# Interface mutations in a minibinder against a UrcA family protein

## Starting design

The starting design was a helical minibinder of 77 residues, directed at a UrcA family protein from Alphaproteobacteria.

Target sequence: MSRLKLAGWLVLLPMAAAAQDTVPYGSRAGMQVSVVARSGIDTADAVVRVVHTRADARSYCVHYVLDPSDRCVEDTMADLAGQLRDRIDGNCETGVFTDLWGTRMQFLGRMAQPTELGADWDLRVIEDTDAGPLDGSMASGYGVALDQFRALCPARLN

Starting binder sequence: MSEFDKIREDFREKAKDNPAYRESFDELEAFLERSEGEDPEVTERRLKRFMRYMSRDLKRLLKVVLYFLRLERRERR

Structure prediction before any mutation:
């Protein structure tokens, strides 16, 4: 009886802890960075500090590339070196934030009508005035931008 | 076989047993078809976002596509 109770308890603990510690930089499995600090969440000075770790690179290699080798990990680390910022940061009052790529984005709330691809939230690239809202596709980075904004300003998405 | 064709074939070979890779490659081809007649500056911005979010391994192919888009722009009057 004790072994079954202990196993059940251990399963519950890891699942709860694992759900909270990464932020995506891309739309495919394992395109993620690890969160190392948070400050000012839901304020005008929200910051989430991050690191791209070898474990993050291995997740990408295992789950997307289907290549668990150390070479895939090393190539992934080298590819991203110097490409990502060490944080996302923004003003939850205005919805303006800077993403992991250094792109200035704006969250403008819920759209009156979803996009053709089902995006409900108005997220835009500030420097690209011609584009309008992100369309919801993986290639637009809609889900990535939304998840980064949620990490900074979760109260805006309730 | 051109260098471009060798790069494309390498990515097709990687996609044989990886459905997510195949989806990325198919989305790239659909993206290029959808960009027919689009302003090349708009296409380049959309392509750079694709490179960023969809697959790091497709970057070599996409850089070749960008190079040719930029040549086409320089030759327009």
């Amino acid at each position: 009886m004790s072994r079954l109770k202990l196993a059940g308890w251990l399963v519950l603990l890891p699942m709860a802890a694992a759900a909270q510690d990464t932020v995506p930089y891309g739309s495919r499995a394992g395109m993620q960075v690890s969160v190392v600090a948070r400050s000012g969440i839901d304020t005008a000075d929200a910051v989430v500090r991050v690191v791209h770790t070898r474990a993050d690179a291995r997740s990408y290699c295992v789950h997307y590339v289907l290549d668990p080798s150390d070479r895939c990990v090393e190539d992934t680390m080298a590819d991203l070196a110097g490409q990502l910022r060490d944080r996302i940061d923004g003003n939850c009052e205005t919805g303006v934030f800077t993403d992991l790529w250094g792109t200035r984005m704006q969250f403008l709330g819920r759209m009156a009508q979803p996009t053709e691809l089902g995006a409900d939230w108005d997220l835009r690239v500030i420097e690209d005035t011609d584009a309008g809202p992100l369309d919801g596709s993986m290639a637009s980075g809609y889900g990535v931008a939304l998840d980064q904004f949620r990490a900074l300003c979760p109260a805006r998405l309730n | 076989m051109s260098e471009f064709d060798k790069i494309r074939e390498d990515f097709r070979e990687k996609a044989k047993d990886n459905p997510a890779y195949r989806e990325s490659f198919d989305e790239l081809e659909a993206f290029l078809e959808r960009s027919e007649g689009e302003d090349p500056e708009v296409t380049e911005r959309r392509l750079k976002r694709f490179m960023r979010y969809m697959s790091r391994d497709l970057k070599r192919l996409l850089k070749v596509v960008l190079y040719f888009l930029r040549l086409e722009r320089r030759e327009r009057r």

All structures and effects on binding described here were computed by a structure prediction model, not measured.

Binder helix 2 lay against target R28 and Y64. Helix 3 ran from target D128 past A139–G141 to S27 and W101, and helix 4 began with salt bridges to target D79. Each variant was built on the baseline, the best design up to that point, and compared with it.

## R45→K

R45→K left the predicted likelihood of binding essentially unchanged, and the baseline stood. In helix 3, arginine had formed a salt bridge with target D128, whereas lysine found no consistent partner. That bridge therefore seemed dispensable here.

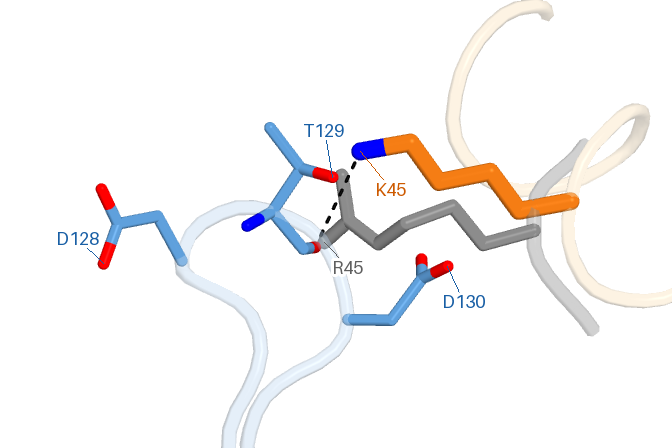
R45→K near target D128, T129 and D130, with the old side chain in gray, the new one in orange and target residues in blue, as in all close-ups. Each close-up shows one of several predicted models, with close polar atoms joined by dashes; some don't hold up in repeat predictions, and the text doesn't count them.

## E23→Y and Y53→F

With E23→Y and Y53→F, the model judged binding less likely, and neither was kept. In helix 2, Y23 rested against target R28 but could not replace the glutamate's salt bridge. In helix 3, F53 retained the tyrosine's contacts, including its backbone hydrogen bond to target S27. The lost charge pair was a plausible cause, though untested alone.

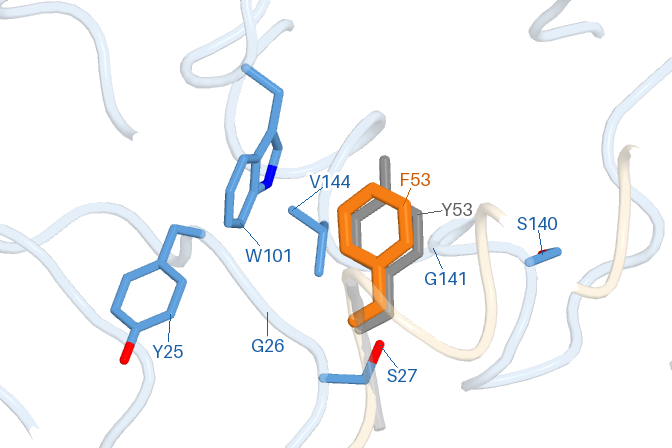
Y53→F among target G26, S27, W101, S140, G141 and V144.

## R52→P

R52→P made binding far less likely by the model and was rejected. The arginine had lain against target W101 and hydrogen-bonded to T103; the variant could not be placed reliably on the target. Proline lacks both arginine's reach and a backbone NH, so it may also have distorted helix 3.

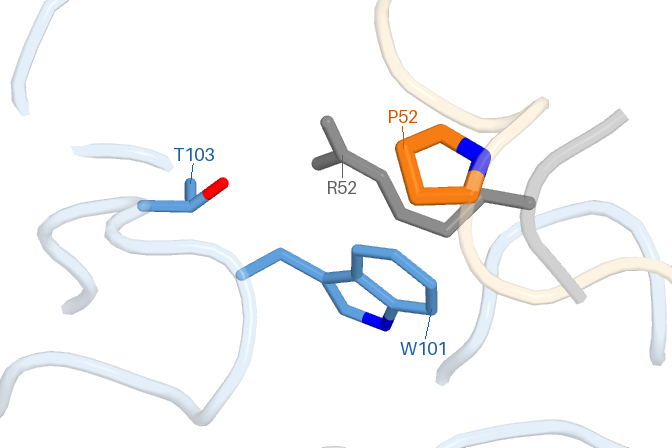
R52→P beside target W101 and T103.

## Y21→W

The Y21→W variant was predicted to be less likely to bind and was dropped. The helix 2 tyrosine had leaned on target Y64, but tryptophan made no lasting contact. Its larger ring system may have fitted poorly there.

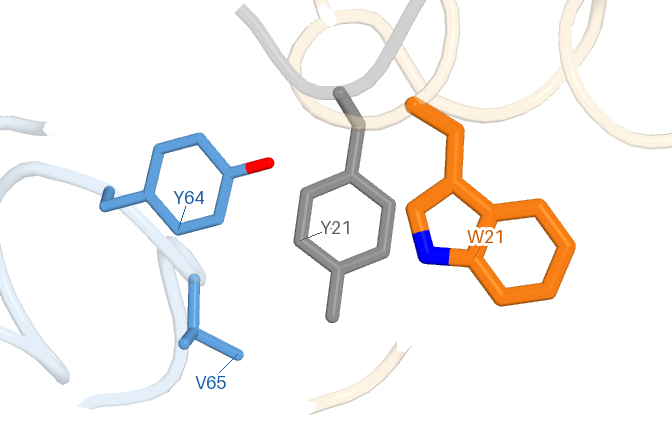
Y21→W beside target Y64 and V65.

## S24→D and Y53→V

Together, S24→D and Y53→V raised the modelled likelihood of binding and became the baseline. In helix 2, D24 turned serine's hydrogen bond with target R28 into a salt bridge, while still hydrogen-bonding to target Y64. The smaller V53 gave up target W101, S140 and V144 but kept G141 and the backbone bond to S27.

Elsewhere, binder A20 gained a backbone hydrogen bond to target R28, binder E27 engaged target A139, and binder R56 lost its bridge to target D79. Better charge pairing and reduced bulk could both have helped.

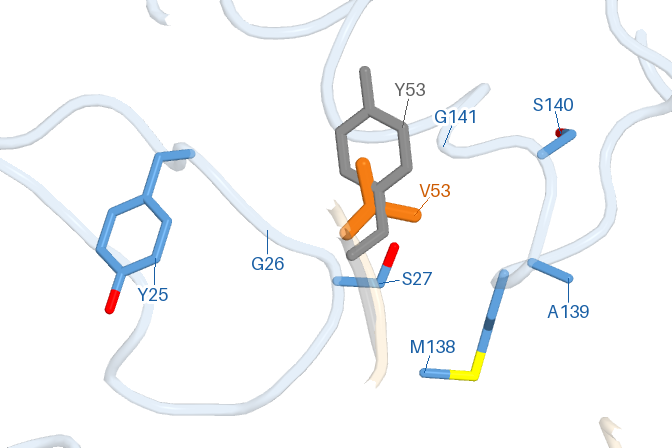
Y53→V near target Y25–S27 and M138–G141.

## R34→Y and R45→Y

Binding became much less likely, by the model, with R34→Y and R45→Y, and no dependable complex emerged. The pair was discarded. In the baseline, R34 in helix 2 had bridged to target D135, and R45 to target D128. Neutral tyrosines probably served these acidic partners poorly.

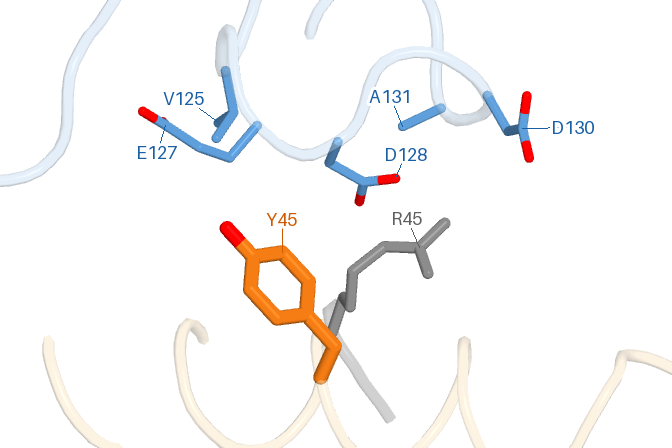
R45→Y near target V125, E127, D128, D130 and A131.

## E27→L and V53→N

The model rated E27→L with V53→N less likely to bind, leaving the baseline in place. In helix 2, E27 had contacted target M138 and hydrogen-bonded to the A139 backbone. Leucine, with no polar group to offer, only grazed target R28. N53 preserved valine's contacts, which pointed toward position 27 without isolating it.

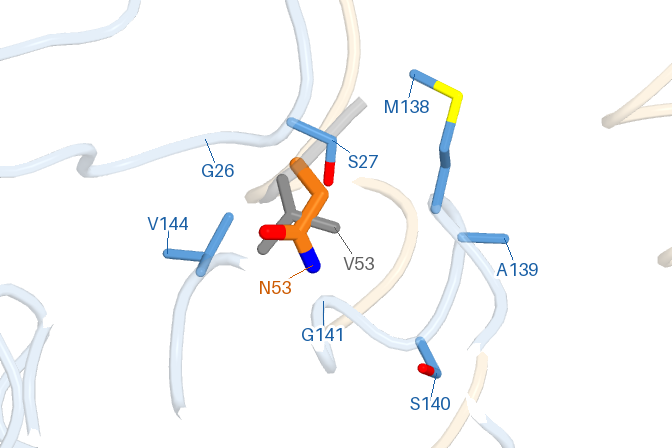
V53→N near target G26, S27, M138–G141 and V144.

## D24→E and R49→H

D24→E and R49→H sharply lowered the predicted chance of binding, and this variant, whose placement was uncertain, was set aside. In helix 3, R49 had bridged to target D99 and hydrogen-bonded to the S140 and G141 backbone, a role histidine was probably too short to fill. E24 kept its charge, but its extra length may have upset the fit to target R28 and Y64.

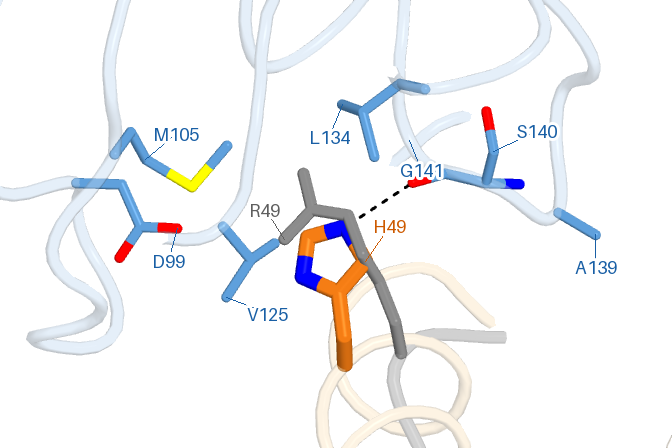
R49→H near target D99, L134 and A139–G141.

## Y21→L and V53→E

A variant carrying Y21→L and V53→E was far less likely to bind, according to the model, and was abandoned. It had no trustworthy bound arrangement to inspect. Leucine removed the ring that had met target Y64, while glutamate introduced a charge where valine had sat against target G141. Either could have been costly.

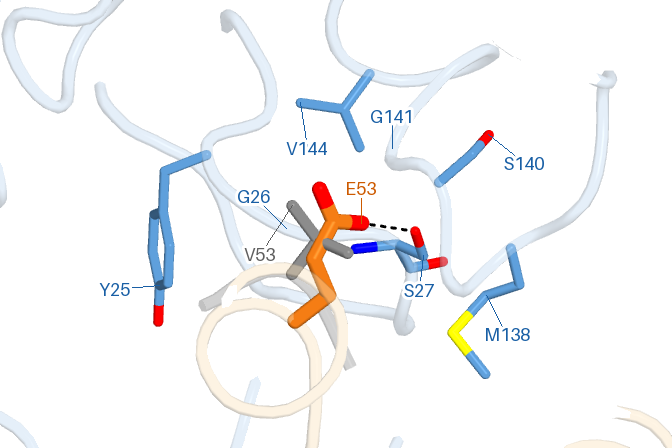
V53→E near target Y25–S27, S140, G141 and V144.

## R34→Q and R49→F

Combining R34→Q with R49→F caused a large fall in the computed likelihood of binding, so the baseline remained. The model could not settle on a complex. Neither replacement could maintain the salt bridges to target D135 and D99, and phenylalanine could not donate hydrogen bonds to the target backbone at S140 and G141.

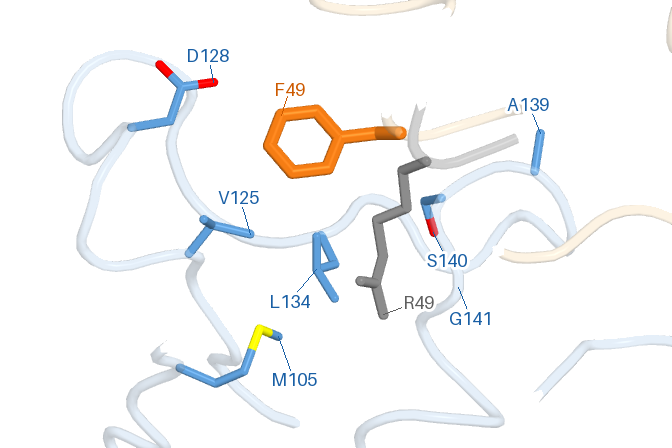
R49→F near target M105, V125, L134 and A139–G141.

## R34→K

On its own, R34→K made predicted binding less likely and was not retained. Lysine still bridged to target D135, and binder R56 regained its bridge to target D79, so the contacts did not explain the decline. Arginine's broader guanidinium group may have mattered beyond its charge.

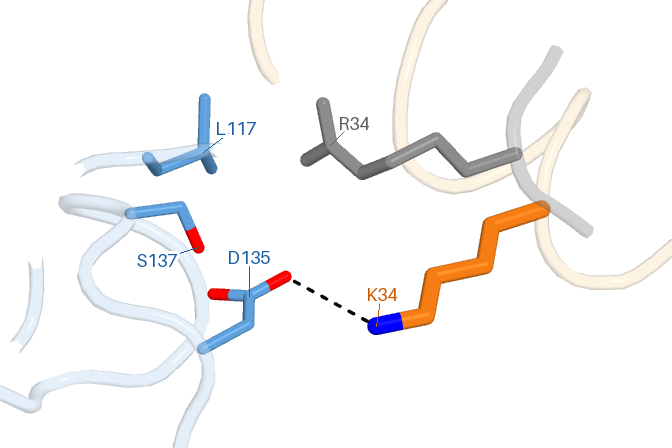
R34→K beside target L117, D135 and S137.

## A20→V and D57→E

A20→V with D57→E was rejected as less likely to bind in the model. V20 still touched target Y64 but lost the backbone bond to target R28, and nearby binder N18 released target Y64 and L66. Position 57, in helix 4, had no persistent target contact in either form. Crowding by the branched valine was thus the likelier explanation.

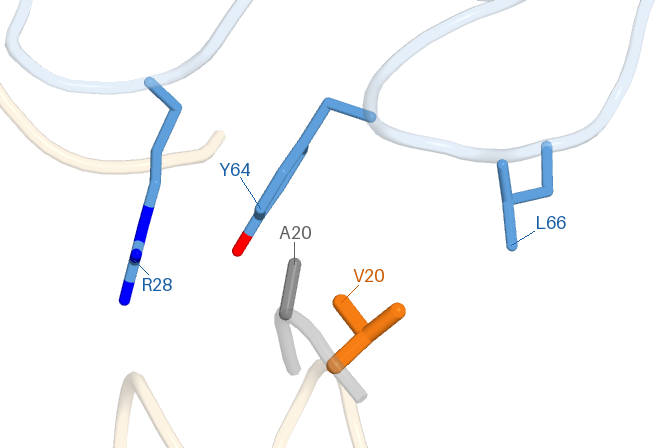
A20→V among target R28, Y64 and L66.

## R45→K and R46→H

The pairing of R45→K and R46→H was more likely to bind, by the model, and was adopted as the baseline. K45 stayed against target D128 while the salt bridge moved to D130. Next along helix 3, R46 had only brushed target D135, whereas H46 hydrogen-bonded to the target A131 backbone. R45→K alone had been neutral, hinting at a role for histidine, but that test used an earlier baseline.

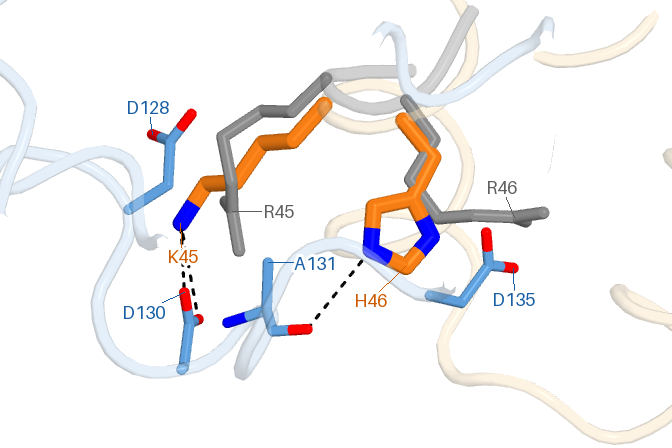
R45→K and R46→H near target D128, D130, A131 and D135.

## F50→L

After F50→L, the model found binding far less likely and gave no reliable placement. Phenylalanine was kept. This helix 3 residue had rested on target A139, and the failure of another hydrophobic side chain suggested that the ring's size or flat shape mattered.

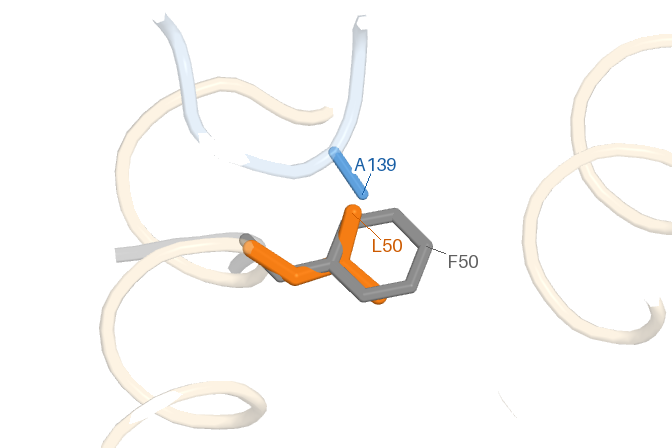
F50→L beside target A139.

## S55→G

S55→G increased the predicted likelihood of binding and joined the baseline. In the loop between helices 3 and 4, serine had hydrogen-bonded to target Y64; glycine only lightly touched target M31, Y60 and Y64. Binder N18 gained a hydrogen bond to the target V65 backbone and binder K45 added a bridge to target D128, while binder R49 lost its bridge to target D99. Glycine's small size and backbone freedom may have let the binder seat better.

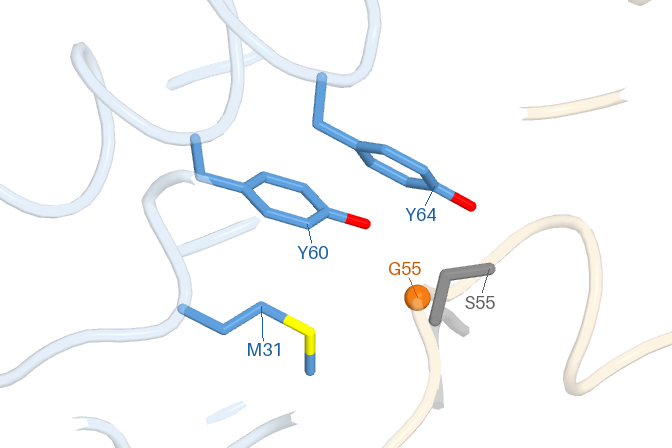
S55→G near target M31, Y60 and Y64.

## Y21→L

Tested alone, Y21→L was less likely to bind by the model and was not carried forward. Leucine still touched target Y64, so no lost contact accounted for the result. Taken with the tryptophan variant, this suggested a preference for a ring of tyrosine's dimensions.

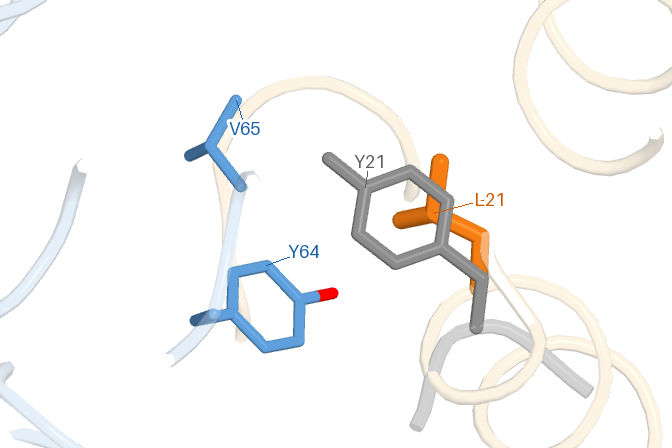
Y21→L beside target Y64 and V65.

## E27→D

The model considered E27→D much less likely to bind, and glutamate stayed. The shorter aspartate still touched target M138 but lost the hydrogen bonds to the M138 and A139 backbone, pairing with target R28 instead. Binder A20 also lost its bond to that arginine. Charge without glutamate's reach appeared insufficient.

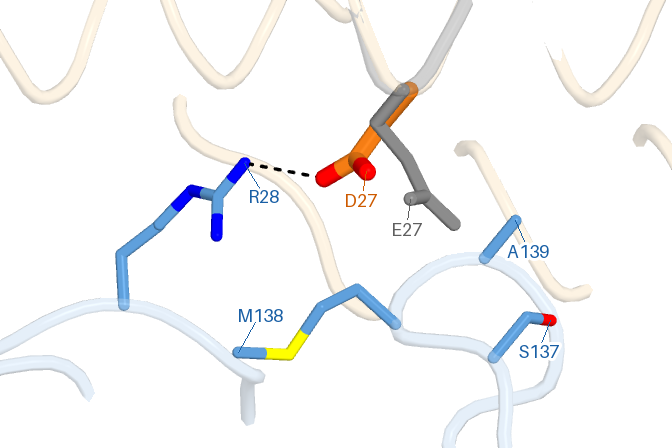
E27→D near target R28 and S137–A139.

## R8→Y and E27→D

R8→Y together with E27→D was also rejected as less likely to bind, although the predicted decline was smaller than for E27→D alone. D27 again turned to target R28, which lost its bonds with binder A20 and E23. Position 8, in helix 1, did not consistently touch the target as either residue, leaving the milder outcome unexplained.

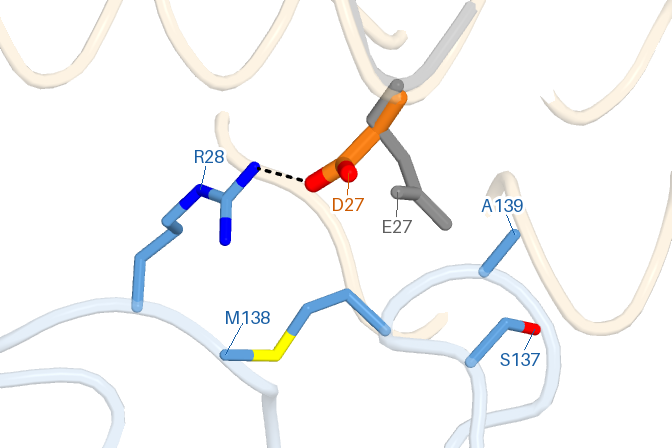
E27→D near target R28 and S137–A139.

## Final design

The best design carried S24→D, R45→K, R46→H, Y53→V and S55→G. The model placed it confidently and judged it far more likely to bind than the starting design.

Final binder sequence: MSEFDKIREDFREKAKDNPAYREDFDELEAFLERSEGEDPEVTEKHLKRFMRVMGRDLKRLLKVVLYFLRLERRERR

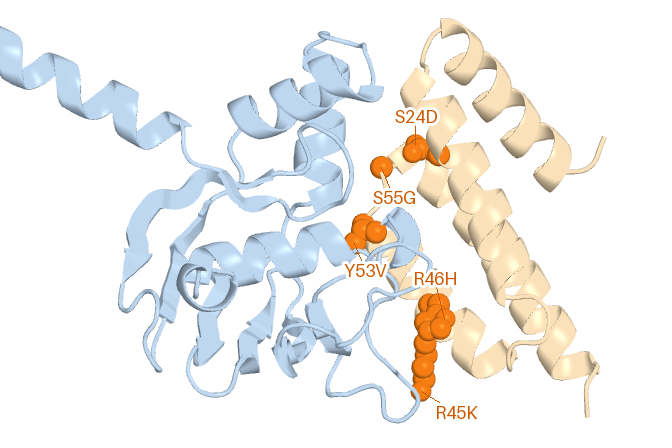
The final complex, with the target in pale blue, the binder in pale orange and side chains that differ from the start as orange spheres.

## What the predictions favored

Around target R28 and Y64, the predictions favored acidic binder residues E23 and D24, a small A20 and tyrosine at 21, with N18 bonding to the neighboring target backbone. Along target M138–G141, they favored binder E27 for its length and polar tip, F50 for its ring, and R49 for hydrogen bonding to the backbone. The compact V53 kept the backbone bond to target S27, and glycine suited the adjacent loop at 55.

The target's acidic residues were best met by basic ones: binder R34 at D135, and binder K45, introduced alongside H46, at D128 and D130. Binder R52 covered target W101 and T103. Salt bridges to target D79 and D99 seemed less important, since each was lost in a variant that improved.

The predictions argued most directly against proline at binder position 52, leucine at 50, aspartate at 27, lysine at 34, and leucine or tryptophan at 21. Variants that replaced arginines at 34, 45 or 49 with largely neutral residues also fared very poorly, though always with two mutations at once. Preserving charge or hydrophobicity alone was often not enough; length and shape appeared to matter as well.